A phenylalanine, set in a loop just after a proline and a glycine, stands out at this site on the DUF721 domain-containing protein from Ignavibacteria. The site also takes in two helices and a stretch of strand.

Target sequence: MVLLHMHNGFLSISEIINKEPGFEKLRKVIKQHDVISGFHRLFPDLKKIAIPVKIEKKVLYIKVQNAAWRSELKFNQETMIEKINKFYEEEIIKTIRLQS

Starting minibinder, 94 residues: ETLAELLVRGVARDLGESLSPEVEAVLVRIFARTLGPAGDALLADDDEPDPETYRAFVEAIRRADRIRRAMRREALRNGGRITVEDLERIERAA

The two are predicted to dock like this:
């Protein structure tokens, strides 16, 4: 939740959304968008290779047209999941689904 | 309870003020105009990435935060008080 940690002292709107009850669905959607939009910052070598599509039920769907890269990323799935979840400090992703 | 109503509760709590019901109602309407459409759009589209929808939401958050900051400045100048007229001026300027 990088967006929600921008201020010291009095709470910004983002910090209120992060803190207050009732925003659970919104927080989930914001975090999922953060994973998608930040994917290539976490994995710059994949910028032209893998396109994150969506997260559904903790499954990250990634489009990878090249079959050799799809096989390599399948082999390295756990490392990618660990990096994503560590960066966002939450178990956002449990599995990755690779698509052509 | 709407996103605007939830936000007003959080903002009032953070400001440390009991807002009159009239001021609260106006602030709810302001946040409904500021964040409601973008928040609703973000929550409605859960099947594919939509960077434009997310960008619009981030901009709406920034505008709402400009309003919050202006409210805080006005309350500090006026001994912890804010009026409906203050809120209307603040929204126009944000």
């Amino acid at each position: 939740m990088v967006l929600l940690h921008m201020h010291n002292g009095f709470l910004s709107i983002s910090e209120i959304i992060n803190k207050e009850p009732g925003f659970e669905k919104l927080r989930k959607v914001i975090k999922q968008h953060d994973v998608i939009s930040g994917f290539h910052r976490l994995f710059p070598d994949l910028k032209k290779i893998a396109i994150p599509v969506k997260i559904e039920k903790k499954v990250l769907y990634i489009k990878v047209q090249n079959a050799a890269w799809r096989s390599e990323l399948k082999f390295n799935q756990e490392t990618m999941i660990e990096k994503i979840n560590k960066f966002y400090e939450e178990e956002i992703i449990k599995t990755i689904r690779l698509q052509s | 309870e709407t996103l605007a109503e939830l936000l007003v509760r959080g903002v009032a709590r953070d400001l440390g003020e009991s807002l009159s019901p009239e001021v609260e109602a106006v602030l709810v309407r302001i946040f409904a105009r500021t964040l409601g459409p973008a928040g609703d759009a973000l929550l409605a589209d859960d099947d594919e990435p939509d960077p434009e929808t997310y960008r619009a939401f981030v901009e709406a958050i920034r505008r709402a935060d400009r309003i919050r900051r202006a409210m805080r400045r006005e309350a500090l100048r006026n001994g912890g008080r804010i009026t409906v007229e203050d809120l209307e001026r603040i929204e126009r300027a944000a």

Binding was never measured; all structures and outcomes here came from computational prediction. At the start, the binder's first helix covered that phenylalanine, target F23, its second lay against target L26 and V29, and its third surrounded target I13. Each step applied two swaps to the running best.

## Step 1: D14N/E48S

With D14N/E48S, the design was predicted to bind more tightly and became the running best. In the binder's loop, E48 had lacked a lasting contact, whereas S48 packed against and hydrogen-bonded to target Q32 and I55, pairing backbones with the latter. In the first helix, N14 traded a hydrogen bond to target L11 for a backbone bond with G9. The new loop attachment plausibly helped, though neither swap was tested alone.

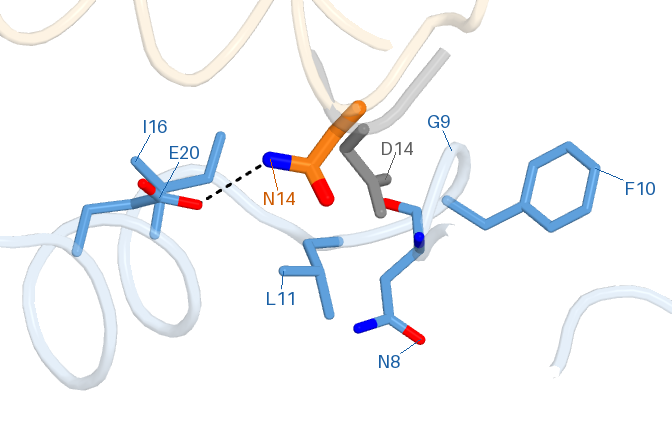
D14N near target N8, G9 and L11, with the old side chain gray, the new one orange and target residues blue. Each close-up shows one of several predicted models, with close polar atoms joined by dashes; the text follows the consensus of the predictions, so the two can differ.

## Step 2: Y54F/F57H

Y54F/F57H made the design far less likely to bind, by the model. In the third helix, Y54 had rested on target H33, and F57 on target L26 and I30. The variant could not be placed reliably, leaving no new contacts to interpret. Polar histidine may have suited that hydrophobic patch poorly.

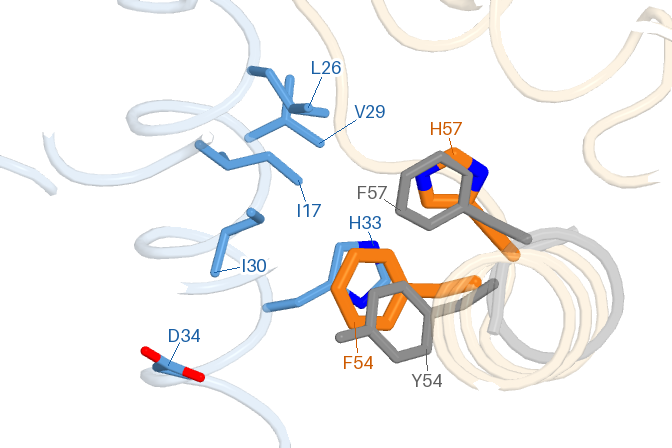
Y54F/F57H beside target L26, I30 and H33.

## Step 3: S48N/A64F

The S48N/A64F variant was predicted to bind much more weakly. N48 kept a hydrogen bond to target I55 but lost the backbone pairing and the contact with target Q32. F64, like the alanine before it, touched target I13 from the third helix. The binder shifted, suggesting that one or both larger side chains lacked room.

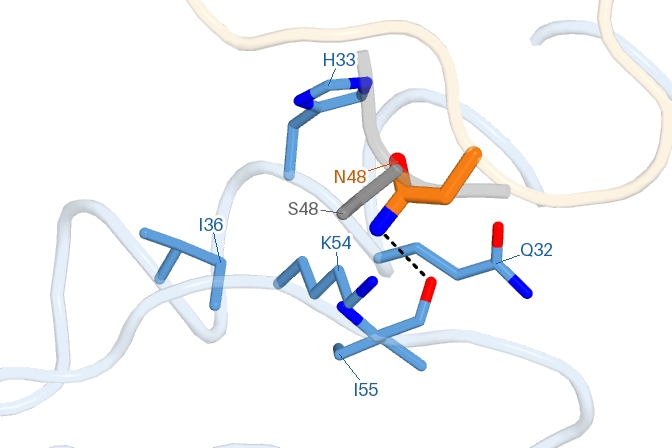
S48N near target Q32 and I55.

## Step 4: L6R/F57V

L6R/F57V greatly weakened predicted binding. In the first helix, R6 stayed on target F23 but hydrogen-bonded to the G22 backbone instead of packing there. V57 only grazed target L26, where phenylalanine had spanned L26 and I30. The binder moved and its L43 left target K25 and L26, so poorer hydrophobic coverage was a plausible cause.

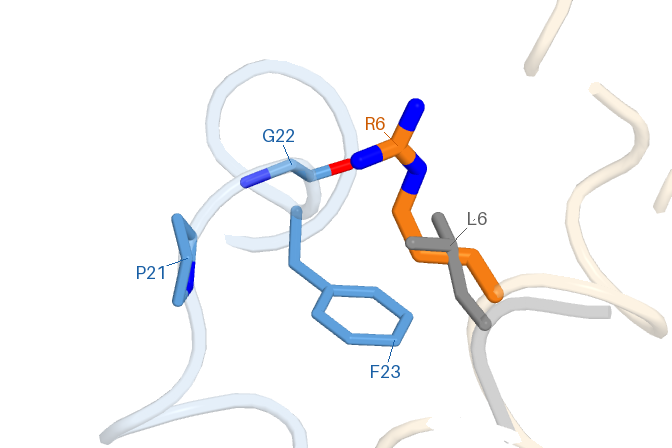
L6R beside target P21, G22 and F23.

## Step 5: N14H/D46E

After N14H/D46E, the design was less likely to bind, by the model. H14 remained against target L11 and hydrogen-bonded to E20, but gave up N8 and G9. In the binder's loop, E46 preserved the backbone hydrogen bond to target Q32. These modest changes did not clearly explain the decline.

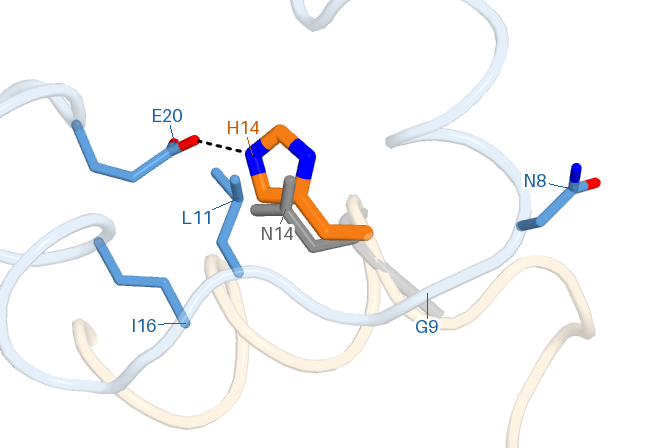
N14H among target N8, G9, L11 and E20.

## Step 6: F57I/R68N

The design carrying F57I/R68N was predicted to bind far more weakly. Like valine, I57 hardly reached target L26, suggesting that a branched aliphatic group could not replace the ring. Further along the third helix, N68 retained the hydrogen bond to target L11 and packed against F10 and I13. The binder's loop also lost contacts with target Q32.

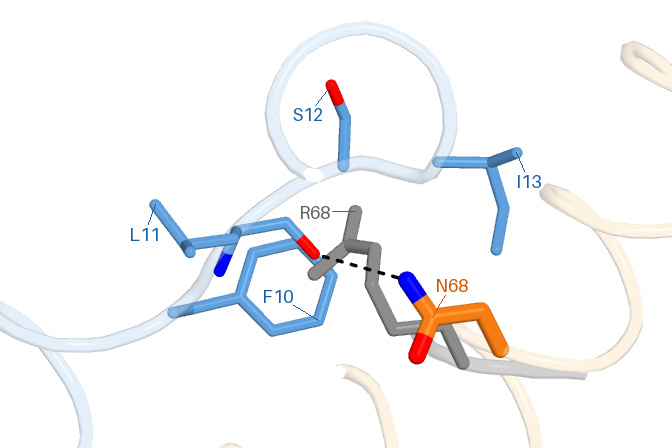
R68N alongside target F10, L11, S12 and I13.

## Step 7: L43V/D46K

L43V/D46K left the design less likely to bind, by the model. From the second helix, L43 had covered target K25, L26 and V29, which the shorter valine merely brushed. K46 lay against target V29 and lost its backbone bond to Q32. Either thinner packing or the disturbed loop could have been responsible.

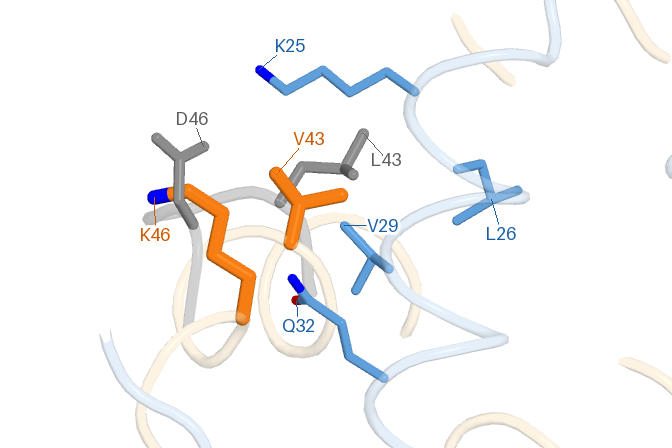
L43V/D46K near target K25, L26, V29 and Q32.

## Step 8: Y54F/L76E

With Y54F/L76E, the design was predicted to bind more tightly, and both swaps were carried forward. Lacking the tyrosine hydroxyl, F54 kept target H33 and added I30, which binder F57 relinquished. Position 76, in the third helix, had no persistent target contact before or after. A better hydrophobic fit at 54 was the more direct explanation, though unproven, and the result pointed to F57H as the likelier problem in step 2.

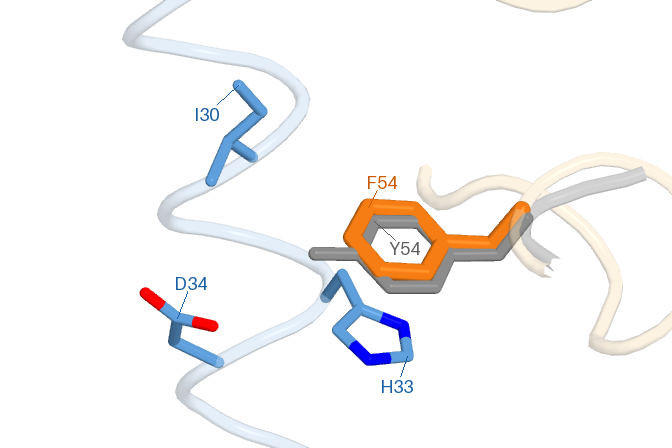
Y54F beside target I30, H33 and D34.

## Step 9: R13N/I61Y

The R13N/I61Y variant was predicted to bind more weakly. In the first helix, N13 reduced a salt bridge with target E20 to a hydrogen bond. In the third, Y61 touched target S14 as well as I13, but binder D65 and R68 stopped packing against I13. Lost charge pairing and crowding by the ring were both possible causes.

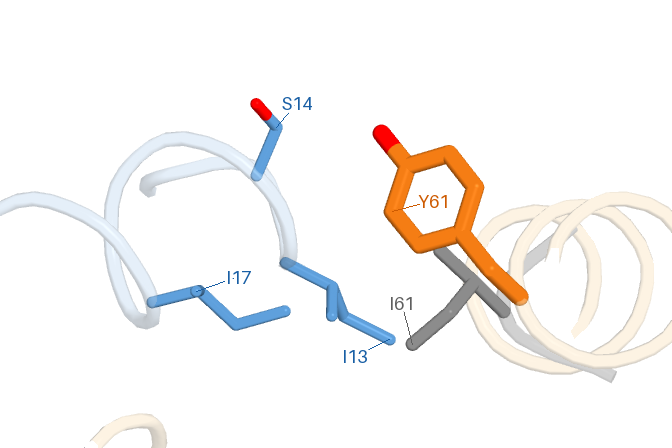
I61Y near target I13, S14 and I17.

## Step 10: L3N/D47N

L3N/D47N left the design about as likely to bind, by the model, and was not kept. Early in the first helix, N3 met target F23 as leucine had. In the loop, N47 removed a negative charge near target E56 and kept the hydrogen bond to the K57 backbone. Any relief of repulsion brought no net benefit.

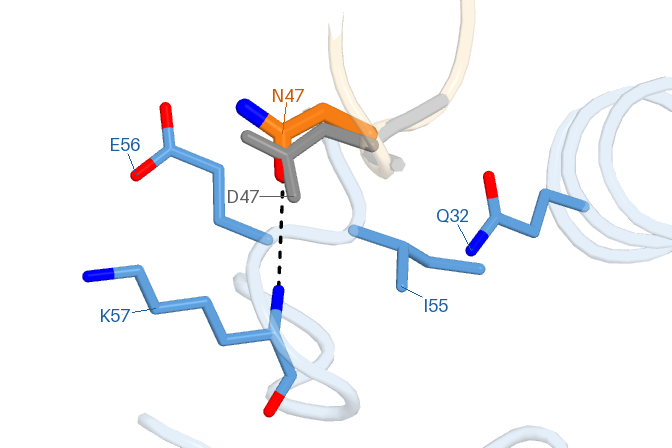
D47N beside target E56 and K57.

## Step 11: S48Q/F54Y

After S48Q/F54Y, predicted binding was much weaker. Q48 rested on target K54, abandoning the serine's bonds to Q32 and I55. Y54 gained a hydrogen bond to target D34 but left I30. Since tyrosine had coexisted with the attached loop earlier, the long glutamine probably caused much of the damage.

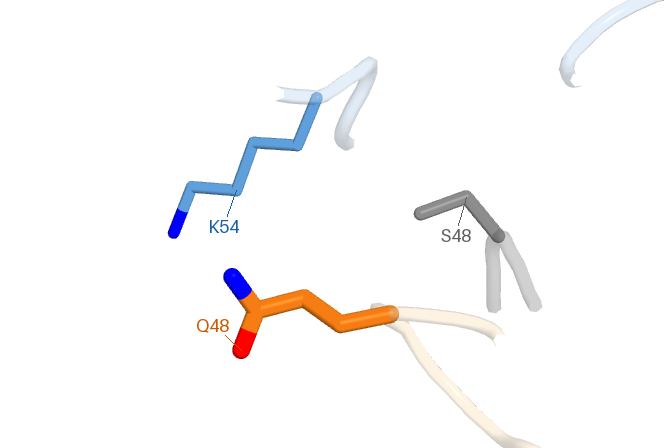
S48Q near target K54, with the old binder laid onto the new pose.

## Step 12: L3S/I61L

The design with L3S/I61L was less likely to bind, by the model. Small, polar S3 scarcely reached target F23, while L61 only skimmed target I13, where isoleucine had packed. Leucine matches isoleucine in size but branches differently, so shape may have mattered at 61 alongside reach at 3.

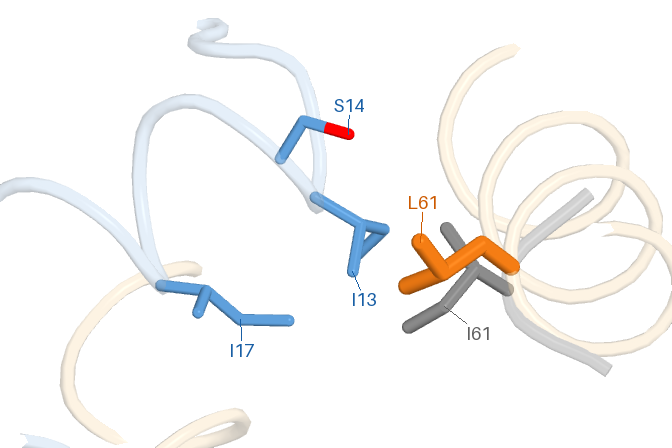
I61L beside target I13, S14 and I17.

## Step 13: N14S/F57Y

With N14S/F57Y, the design was predicted to bind about as tightly, and the running best stood. S14 kept target L11 but lacked the hydrogen bond that N14 by then made to E20. Y57 covered target L26 and I30. Its tolerance, in contrast to the histidine, valine and isoleucine variants, suggested a preference for a six-membered aromatic ring.

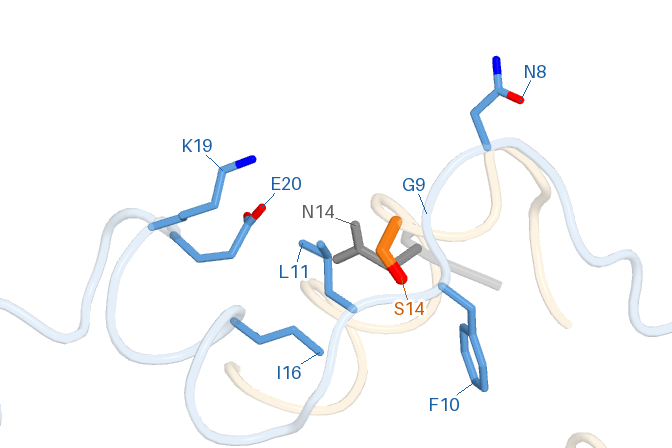
N14S near target L11, I16 and E20.

## Step 14: G10A/S48D

G10A/S48D made the design far less likely to bind, by the model. A10 added packing between the first helix and target E20, but D48 lost the hydrogen bonds to target Q32 and I55 and made only glancing contact. Burying a carboxylate is costly, but neutral asparagine and glutamine had also lost the backbone pairing, making size the likelier common cause.

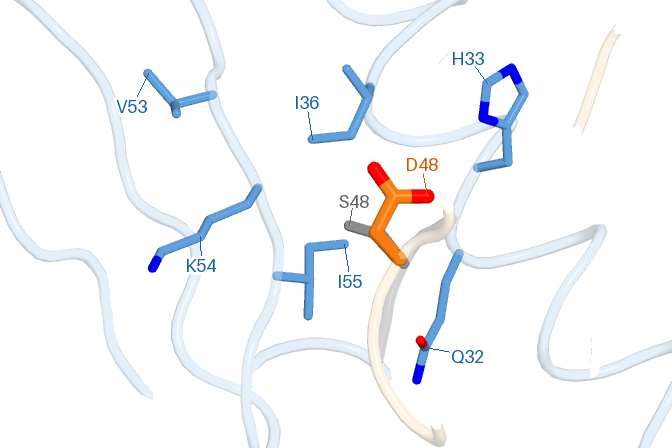
S48D among target Q32, H33, I36 and I55.

## Step 15: D47N/E76S

D47N/E76S left predicted binding essentially unchanged and was not adopted. N47 still lay against target E56, shedding both the like-charge pairing and the hydrogen bond to target K57. S76, like glutamate, had no regular partner on the target. Neither acidic side chain appeared essential.

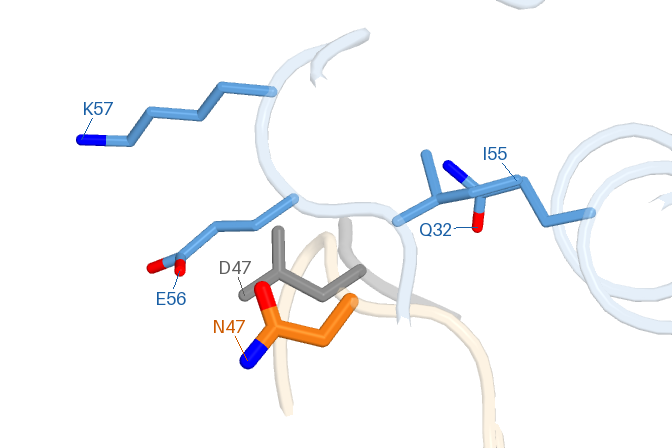
D47N near target I55, E56 and K57.

## Step 16: R68K/E76A

The R68K/E76A variant was about as likely to bind, by the model, so the running best remained. K68 preserved the hydrogen bond to the target L11 backbone while packing against F10, I13 and I16. A76 made no lasting contact. Lysine apparently substituted for arginine as another long chain ending in a hydrogen-bond donor.

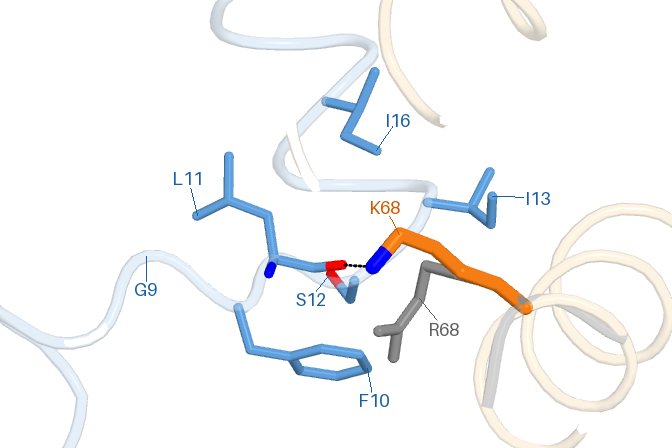
R68K alongside target F10, L11, I13 and I16.

## Step 17: L7P/F54Y

With L7P/F54Y, the design was predicted to bind far more weakly. L7 had packed against target F23, whereas P7 met target I13 in a shifted complex. Y54 again exchanged target I30 for a hydrogen bond to D34. Proline lacks the backbone NH that supports a helix and may have distorted the first one, although its effect was not separated from the tyrosine's.

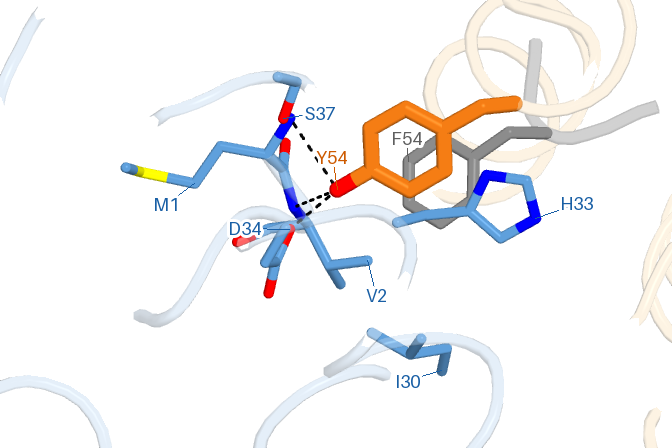
F54Y beside target I30, H33 and D34.

## The resulting design

The best design was that of step 8, carrying D14N/E48S/Y54F/L76E. It was predicted to bind far more tightly than the start, with a confidently modelled interface.

Final sequence: ETLAELLVRGVARNLGESLSPEVEAVLVRIFARTLGPAGDALLADDDSPDPETFRAFVEAIRRADRIRRAMRREAERNGGRITVEDLERIERAA

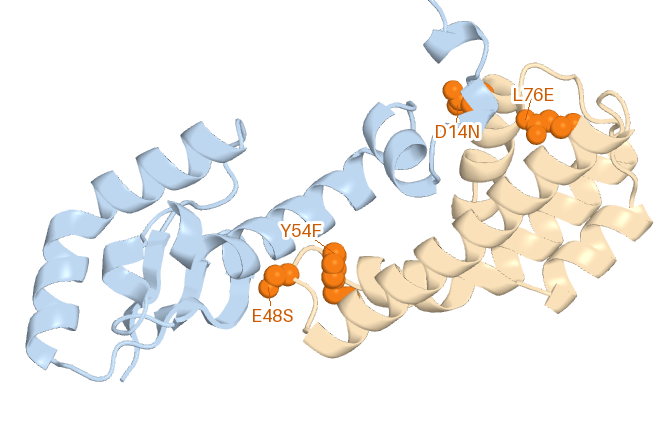
The whole final complex, with the target pale blue, the binder pale orange and side chains that differ from the start as orange spheres.

Because swaps came in pairs, preferences at single positions remained inferences. The predictions favored hydrophobic cover from all three binder helices: L3, L6 and L7 on target F23, L43 on target L26 and V29, and I61 and A64 on target I13. They also favored rings at binder 54 and 57, with phenylalanine against target I30 and H33, and phenylalanine or tyrosine against target L26.

Among polar contacts, the predictions favored a small serine at binder 48, bonded to target Q32 and I55, and a long donor, arginine or lysine, at 68 for the target L11 backbone. The salt bridge from binder R13 to target E20 also seemed worth keeping, while binder positions 3, 14, 47 and 76 allowed some variation. Predicted binding suffered in designs with larger side chains at 48, aliphatic residues or histidine at 57, a shorter residue at 43, a different shape at 61, or proline within the first helix.